Reshaping a nanobody against DNA polymerase/3'-5' exonuclease PolX

A phenylalanine with a lysine beside it marks a largely helical site on the target, DNA polymerase/3'-5' exonuclease PolX from Verrucomicrobiota, shown here as what may be a single domain. The binder is a nanobody of 113 residues, numbered sequentially rather than by an antibody scheme. Every structure and effect described comes from computation, and none is measured.

Target: MMEKNDIASVLDEIATFMELTGENPFKIRAYSAGARILENMTEDLGEVIASGKLADIPGLGEALVDKITTLRRDGVLPFHQKLKASIPAGLLEVMQIPGSARRRSARSGRSSPSRISRN

Starting binder: QVQLQESGGGLVQPGGSLRLSCAASGTTFNLDMYGWYRQAPGKERELVASIYEDGDTKYAESVEGRFTISRDNVKNTLYLQMNSLKPEDTAMYYCRDKWTGSWGQGTQVTVSS

Folding the sequences together gives this model.
């Protein structure tokens, strides 16, 4: 079973990938907000899901409740895997350089050509 | 906001079939997770079927094998094909956008002998 903070990291990663591919801003914000809700949650996630109360938390819509429950149960979300596979490998590598990428598209040496990760 | 309008309900005999439609429109019409719900008089609204962004579907046990959810992304329309209808399927049927939580107005399905 995936831990709460690991689930939040997956939701953040989905939001980032969606931003890069120009997805619907409502969905991007929903994933980011959902990650913050999980990180700030004081209740045990397993108990909240088992009691059916996850859907009662303000800010978690039914779409996100389904995804959080799947991640908790299975440790993987097929939608997330498919989305990650759709990100060009070169762009994925740039995203994984902590902090330094902002100076940025360092492969080019130019000062600001690409917030490619911003798409 | 997405706007939802159901249609296709009606009166049908047991064993019959109906196809419900839900037209989606609005400024965010490319939202992609939907469900059909139903509410019988005096009961709580219950999930009947879901469709996900990748086309995967899930059904309530009471309708599995008889009902089929589908969508047409060109027409922005969600469907519920209901076969082998039973009196206990009598309810107001609603579509819902699972991202925004928006509901349609509902369409009545009545299955009577």
């Amino acid at each position: 079973m995936m831990e709460k903070n690991d689930i939040a990291s997956v939701l953040d990663e989905i939001a980032t990938f969606m931003e890069l591919t120009g997805e619907n801003p409502f969905k991007i914000r929903a994933y980011s907000a959902g990650a913050r809700i999980l990180e700030n949650m004081t209740e045990d996630l397993g108990e909240v899901i088992a009691s059916g109360k996850l859907a009662d938390i303000p800010g978690l819509g039914e779409a996100l409740v389904d995804k959080i429950t799947t991640l908790r149960r299975d440790g993987v979300l097929p939608f997330h895997q498919k989305l990650k596979a759709s990100i060009p490998a070169g762009l994925l590598e740039v995203m994984q350089i902590p902090g330094s990428a902002r100076r940025r598209s360092a492969r080019s040496g130019r000062s600001s050509p690409s917030r490619i990760s911003r798409n | 906001q997405v706007q939802l309008q159901e249609s296709g309900g009606g009166l049908v005999q047991p064993g019959g079939s109906l196809r419900l439609s839900c037209a989606a429109s609005g400024t965010t019409f490319n939202l992609d997770m939907y469900g059909w719900y139903r509410q019988a008089p005096g009961k709580e609204r219950e999930l009947v079927a879901s469709i996900y962004e990748d086309g995967d579907t899930k059904y309530a046990e009471s309708v599995e094998g008889r009902f089929t959810i589908s969508r047409d992304n060109v027409k922005n329309t969600l469907y519920l094909q209901m076969n082998s209808l039973k009196p206990e399927d009598t309810a107001m049927y609603y579509c819902r956008d699972k991202w925004t939580g928006s509901w349609g107005q509902g369409t009545q399905v009545t299955v009577s002998s």

Initially, the binder's W99 in CDR3 lies against target F26, K27, A30, Y31, A63, L64 and K67. Its R96, K98 and framework Y37 meet target E62, while K98 and Y52 reach target D66. Each step is compared with the working design, the best so far.

Making K98->L and W99->L in CDR3 leaves a binder predicted to be weaker. Leucine 98 keeps a backbone hydrogen bond to target A63 but cannot form lysine's salt bridges to target E62 and D66. The smaller side chain at 99 loses target F26 and K67, and the pose shifts. Either loss could be responsible, and neither replacement is kept.

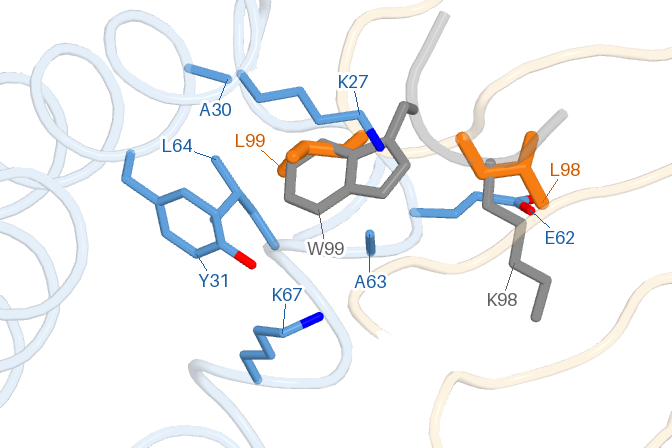
K98->L and W99->L near target K27, Y31, E62 and A63, with old side chains gray, new ones orange and target residues blue. In every panel, a dashed line is a polar contact in that particular model; the description keeps to bonds found in a majority of the models.

Should the binder carry M33->D in CDR1, its affinity is predicted to rise. Methionine rests on target A63, whereas aspartate forms a salt bridge with target K67, and the binder's E53 switches from that lysine to target K27. An extra acid probably suits a patch with two lysines. D33 enters the working design.

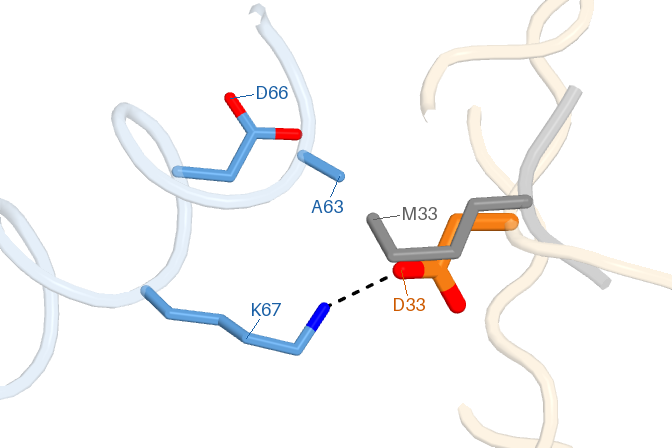
M33->D with target A63, D66 and K67.

Modelling E53->L in CDR2 suggests much poorer binding. The glutamate, although near the like charge of target E23, pairs with target K27 and lies against F79. With leucine, no reliable binding arrangement emerges, so greasy contact apparently cannot substitute for the charge. E53 stays.

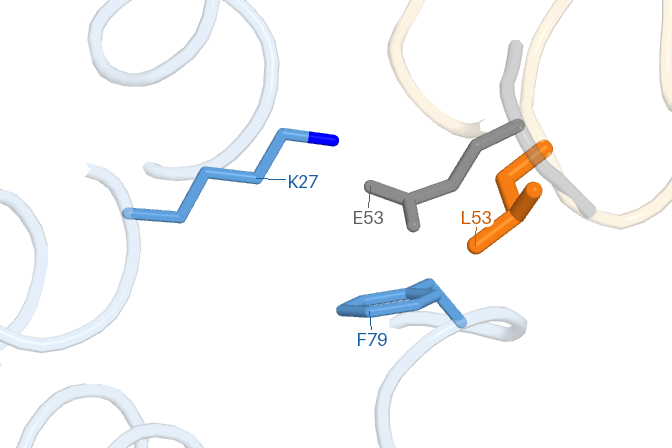
E53->L, overlaid on the earlier pose, with target K27 and F79.

Together, T28->Y and F29->Y in CDR1 increase predicted affinity. Residue 28 goes from grazing target N24 to having no stable contact, and residue 29 keeps target N24 but leaves K27. Elsewhere, the binder's E53 returns to target K67 and its W99 gains target A30 and K67, so the benefit may be indirect. Both tyrosines are carried forward.

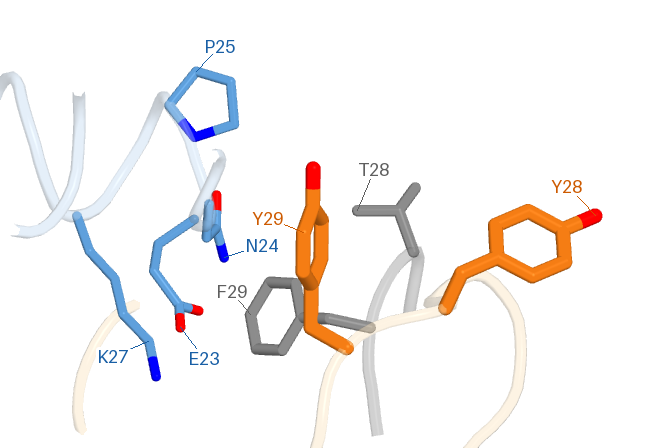
T28->Y and F29->Y with target E23, N24, P25 and K27.

After Y29->A and T100->S, computed affinity is sharply reduced. Alanine gives up the tyrosine's packing on target N24. In CDR3, serine loses threonine's faint touch on target F26, and the binder's W99 also slips off that ring. Trimming both residues may loosen this edge of the interface, and the working design is unchanged.

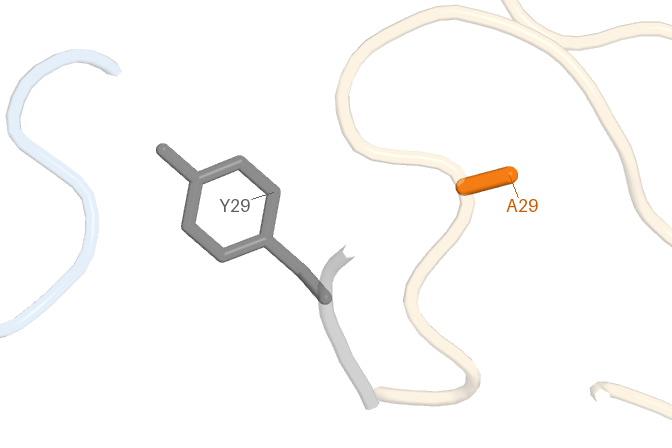
Y29->A, with the old binder overlaid on the new pose and no target residue near enough to draw.

When Y29->F is introduced alone, predicted binding declines steeply. Phenylalanine lacks only the hydroxyl, and both rings lie against target N24, so the contacts do not explain a fall this large. Y29 is retained.

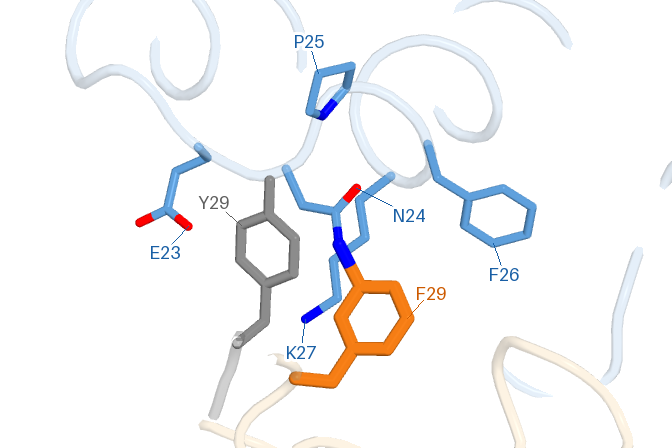
Y29->F with target N24, P25, F26 and K27.

The pair Y29->L and W99->Q leaves a far weaker binder in the prediction, with no dependable pose. It removes both the ring on target N24 and the broad indole lying among target F26, Y31 and L64. A flexible, polar glutamine is probably a poor match there, though its effect is not isolated. Both are discarded.

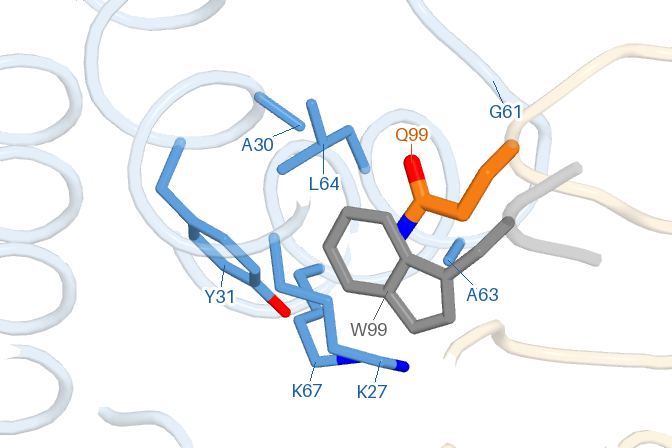
W99->Q with target K27, A30, Y31, L64 and K67.

Should the binder carry Y29->T, its affinity is expected to hold about steady. Threonine makes no lasting contact, but the binder's Y28 moves onto target N24 and P25, perhaps compensating. Threonine also shares tyrosine's hydroxyl, although no hydrogen bond shows that this matters. With no clear gain, Y29 remains.

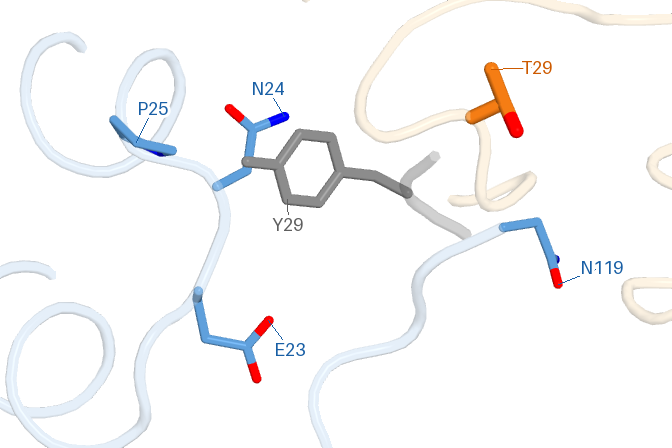
Y29->T with target E23, N24 and P25.

Modelling Y28->T with D54->V suggests better binding. Neither side chain at 28 holds a steady contact. In CDR2, aspartate 54 lies against target K82, while valine reaches both K82 and P78, and the binder's Y52 gains a hydrogen bond to target D66. A small nonpolar group plausibly suits a proline ring and a lysine's carbon chain, but the replacements share the credit. Both join the working design.

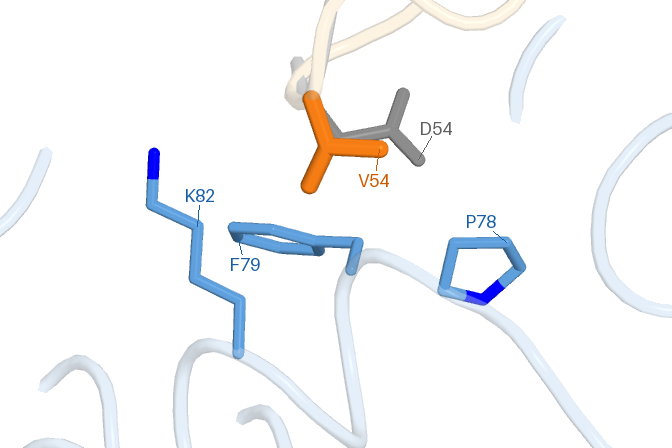
D54->V with target P78, F79 and K82.

In combination, Y29->F and K98->L decrease predicted affinity. Phenylalanine only brushes target N24. Leucine keeps the packing on target E62 and A63 but forfeits the salt bridges to E62 and D66, and the binder's Y37 loses its hold on E62. Since Y29->F is unfavorable by itself in an earlier design, the lost charge cannot take all the blame. Neither is adopted.

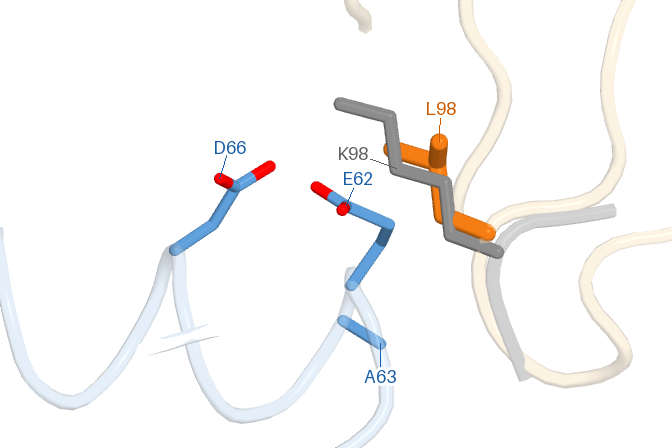
K98->L with target E62, A63 and D66.

With D33->E and D56->E, computed affinity is reduced. Glutamate 33 still pairs with target K67 and adds packing on A63, but its longer reach brings it near the negative charge of target D66. That repulsion may outweigh the closer contact that glutamate 56 in CDR2 makes with target P78. Both aspartates stay.

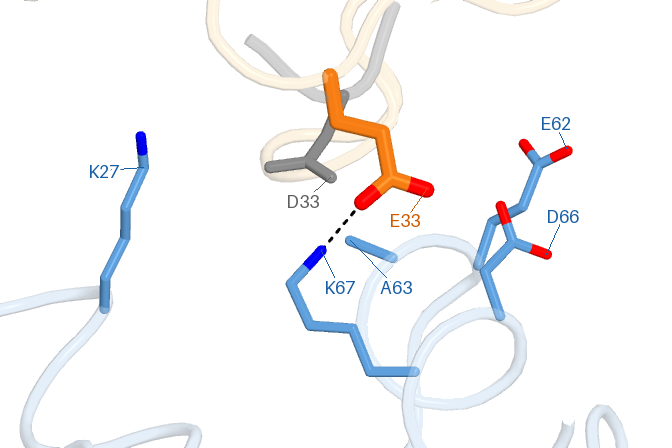
D33->E with target A63, D66 and K67.

When Y52->R and D56->I are introduced into CDR2, modelled binding declines. Tyrosine both packs against and hydrogen bonds to target D66, whereas arginine bonds to that residue's backbone and to target T70, forming no salt bridge. Isoleucine settles on target P78, while the binder's V54 trades target K82 for F79. The new contacts seem not to repay the old, and the pair is dropped.

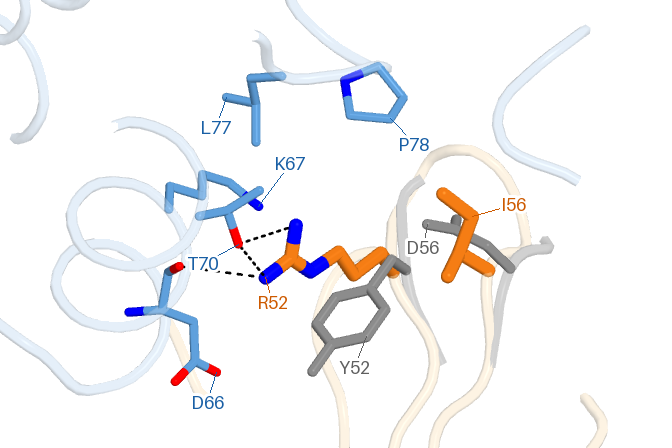
Y52->R and D56->I, with the old binder overlaid on the new pose, near target D66, T70 and P78.

Making E53->Y and K98->E leaves a binder predicted to be much weaker, with no trustworthy placement on the target. Tyrosine removes the salt bridge from 53 to target K67, and glutamate 98 would put an acid against target E62 and D66. Charge matching probably suffers in both places, so neither replacement is kept.

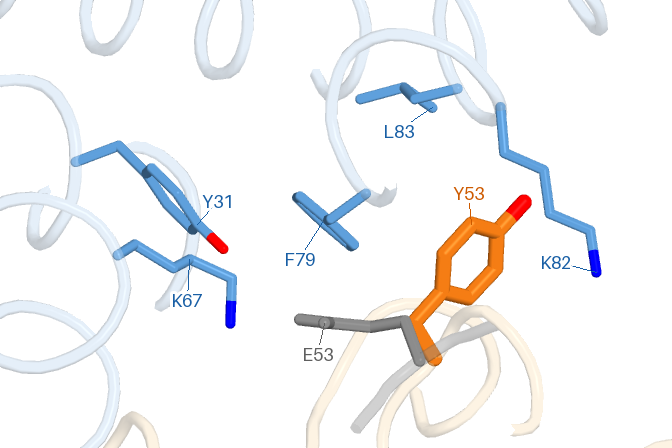
E53->Y with target Y31, K67, F79 and K82.

Should the binder carry Y52->K, its affinity is expected to fall. A lysine might seem a natural partner for target D66, yet it finds no stable contact, and the tyrosine's hydrogen bond and packing disappear. As with arginine, positive charge appears to be no substitute for a rigid ring holding a hydroxyl in place. Y52 stays.

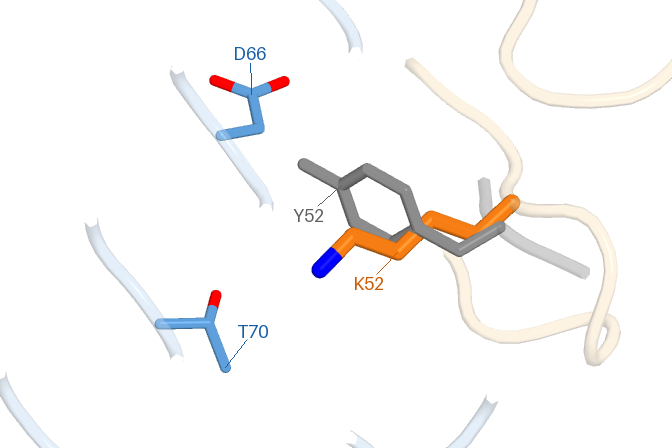
Y52->K with target D66 and T70.

Modelling V54->D with K98->R suggests poorer binding. Arginine reproduces lysine's contacts, including the salt bridges to target E62 and D66. Aspartate, however, merely grazes target P78 and leaves K82, and the binder's Y52 stops packing on target D66. The contacts point toward position 54, without clearing the arginine. The working design is unchanged.

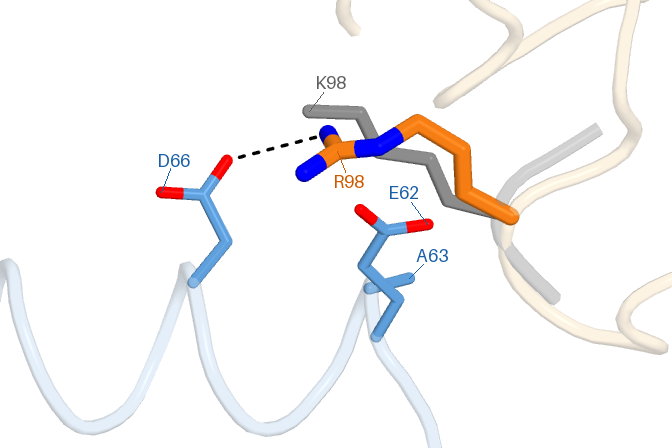
K98->R with target E62, A63 and D66.

Combining K98->M and W99->E greatly decreases predicted affinity, and the model cannot settle on a complex. Methionine has no charge to offer target E62 and D66, while glutamate would bring one to the largely nonpolar surface of target F26, A30, Y31 and L64. Both plausibly contribute, and both are set aside.

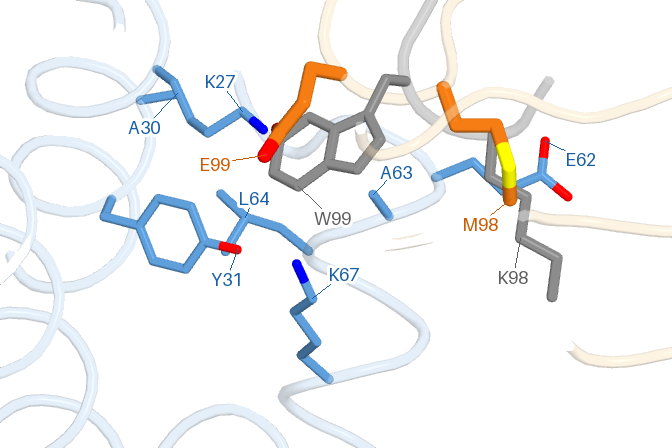
K98->M and W99->E with target K27, Y31, E62, A63 and L64.

After D33->I and Y52->I, computed affinity is greatly reduced, and no convincing pose remains. Isoleucine can supply neither the salt bridge from 33 to target K67 nor the hydrogen bond from 52 to target D66. These adjacent charged residues seem to need polar partners, so D33 and Y52 are retained.

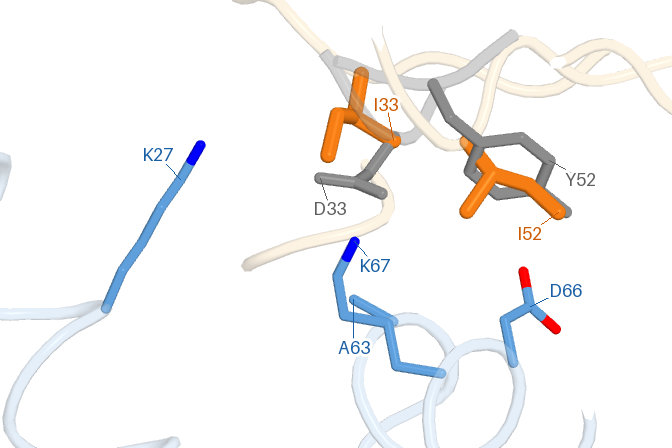
D33->I and Y52->I, overlaid on the earlier pose, with target A63, D66 and K67.

When E53->Q and W99->I are introduced, predicted binding declines severely, again without a reliable pose. Glutamine keeps glutamate's shape but lacks the charge that pairs with target K67. Isoleucine is nonpolar but probably too small to span the tryptophan's surface from target F26 to L64. Their effects cannot be separated, and neither is carried forward.

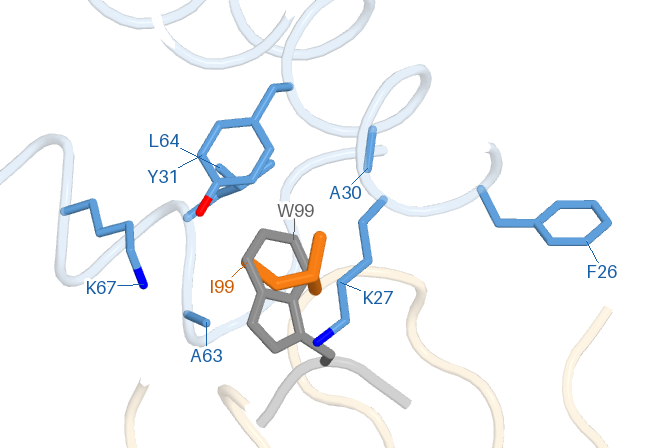
W99->I with target F26, K27, Y31, L64 and K67.

The best design overall differs from the start by F29->Y, M33->D and D54->V. It is predicted to bind far better, and its interface is modelled with confidence.

Final binder: QVQLQESGGGLVQPGGSLRLSCAASGTTYNLDDYGWYRQAPGKERELVASIYEVGDTKYAESVEGRFTISRDNVKNTLYLQMNSLKPEDTAMYYCRDKWTGSWGQGTQVTVSS

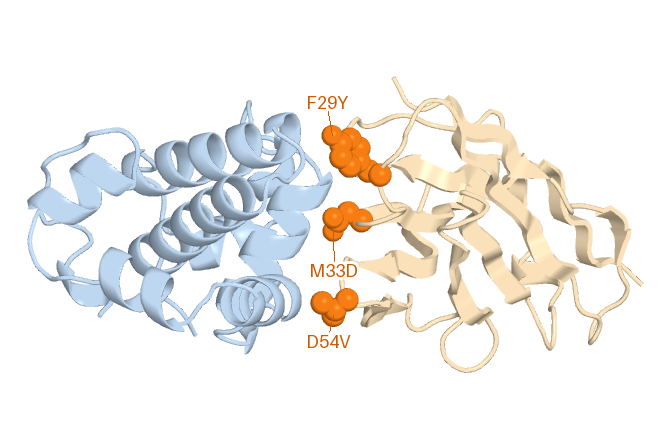
The final complex, with the target pale blue, the binder pale orange and side chains that differ from the start shown as orange spheres.

The predictions favor a binder with a large aromatic anchor, W99, against target F26, K27, A30, Y31, A63, L64 and K67, surrounded by matched charges. The binder's R96 and K98 answer target E62, helped by a hydrogen bond from Y37, and K98 also reaches target D66. Every variant at 98 or 99 fares worse, although each includes a second replacement. On the other side, target K67 is best served by acids on the binder, a short aspartate at 33 and a glutamate at 53.

Around this core, the predictions favor the binder's Y52 on target D66, a small nonpolar V54 on target P78 and K82, and Y29 by target N24, where threonine is tolerated when the binder has Y28. They argue against phenylalanine at 29, shrinking the anchor, neutralizing the paired charges, bringing an acid close to target D66, and replacing Y52 with a basic residue simply because an aspartate lies opposite.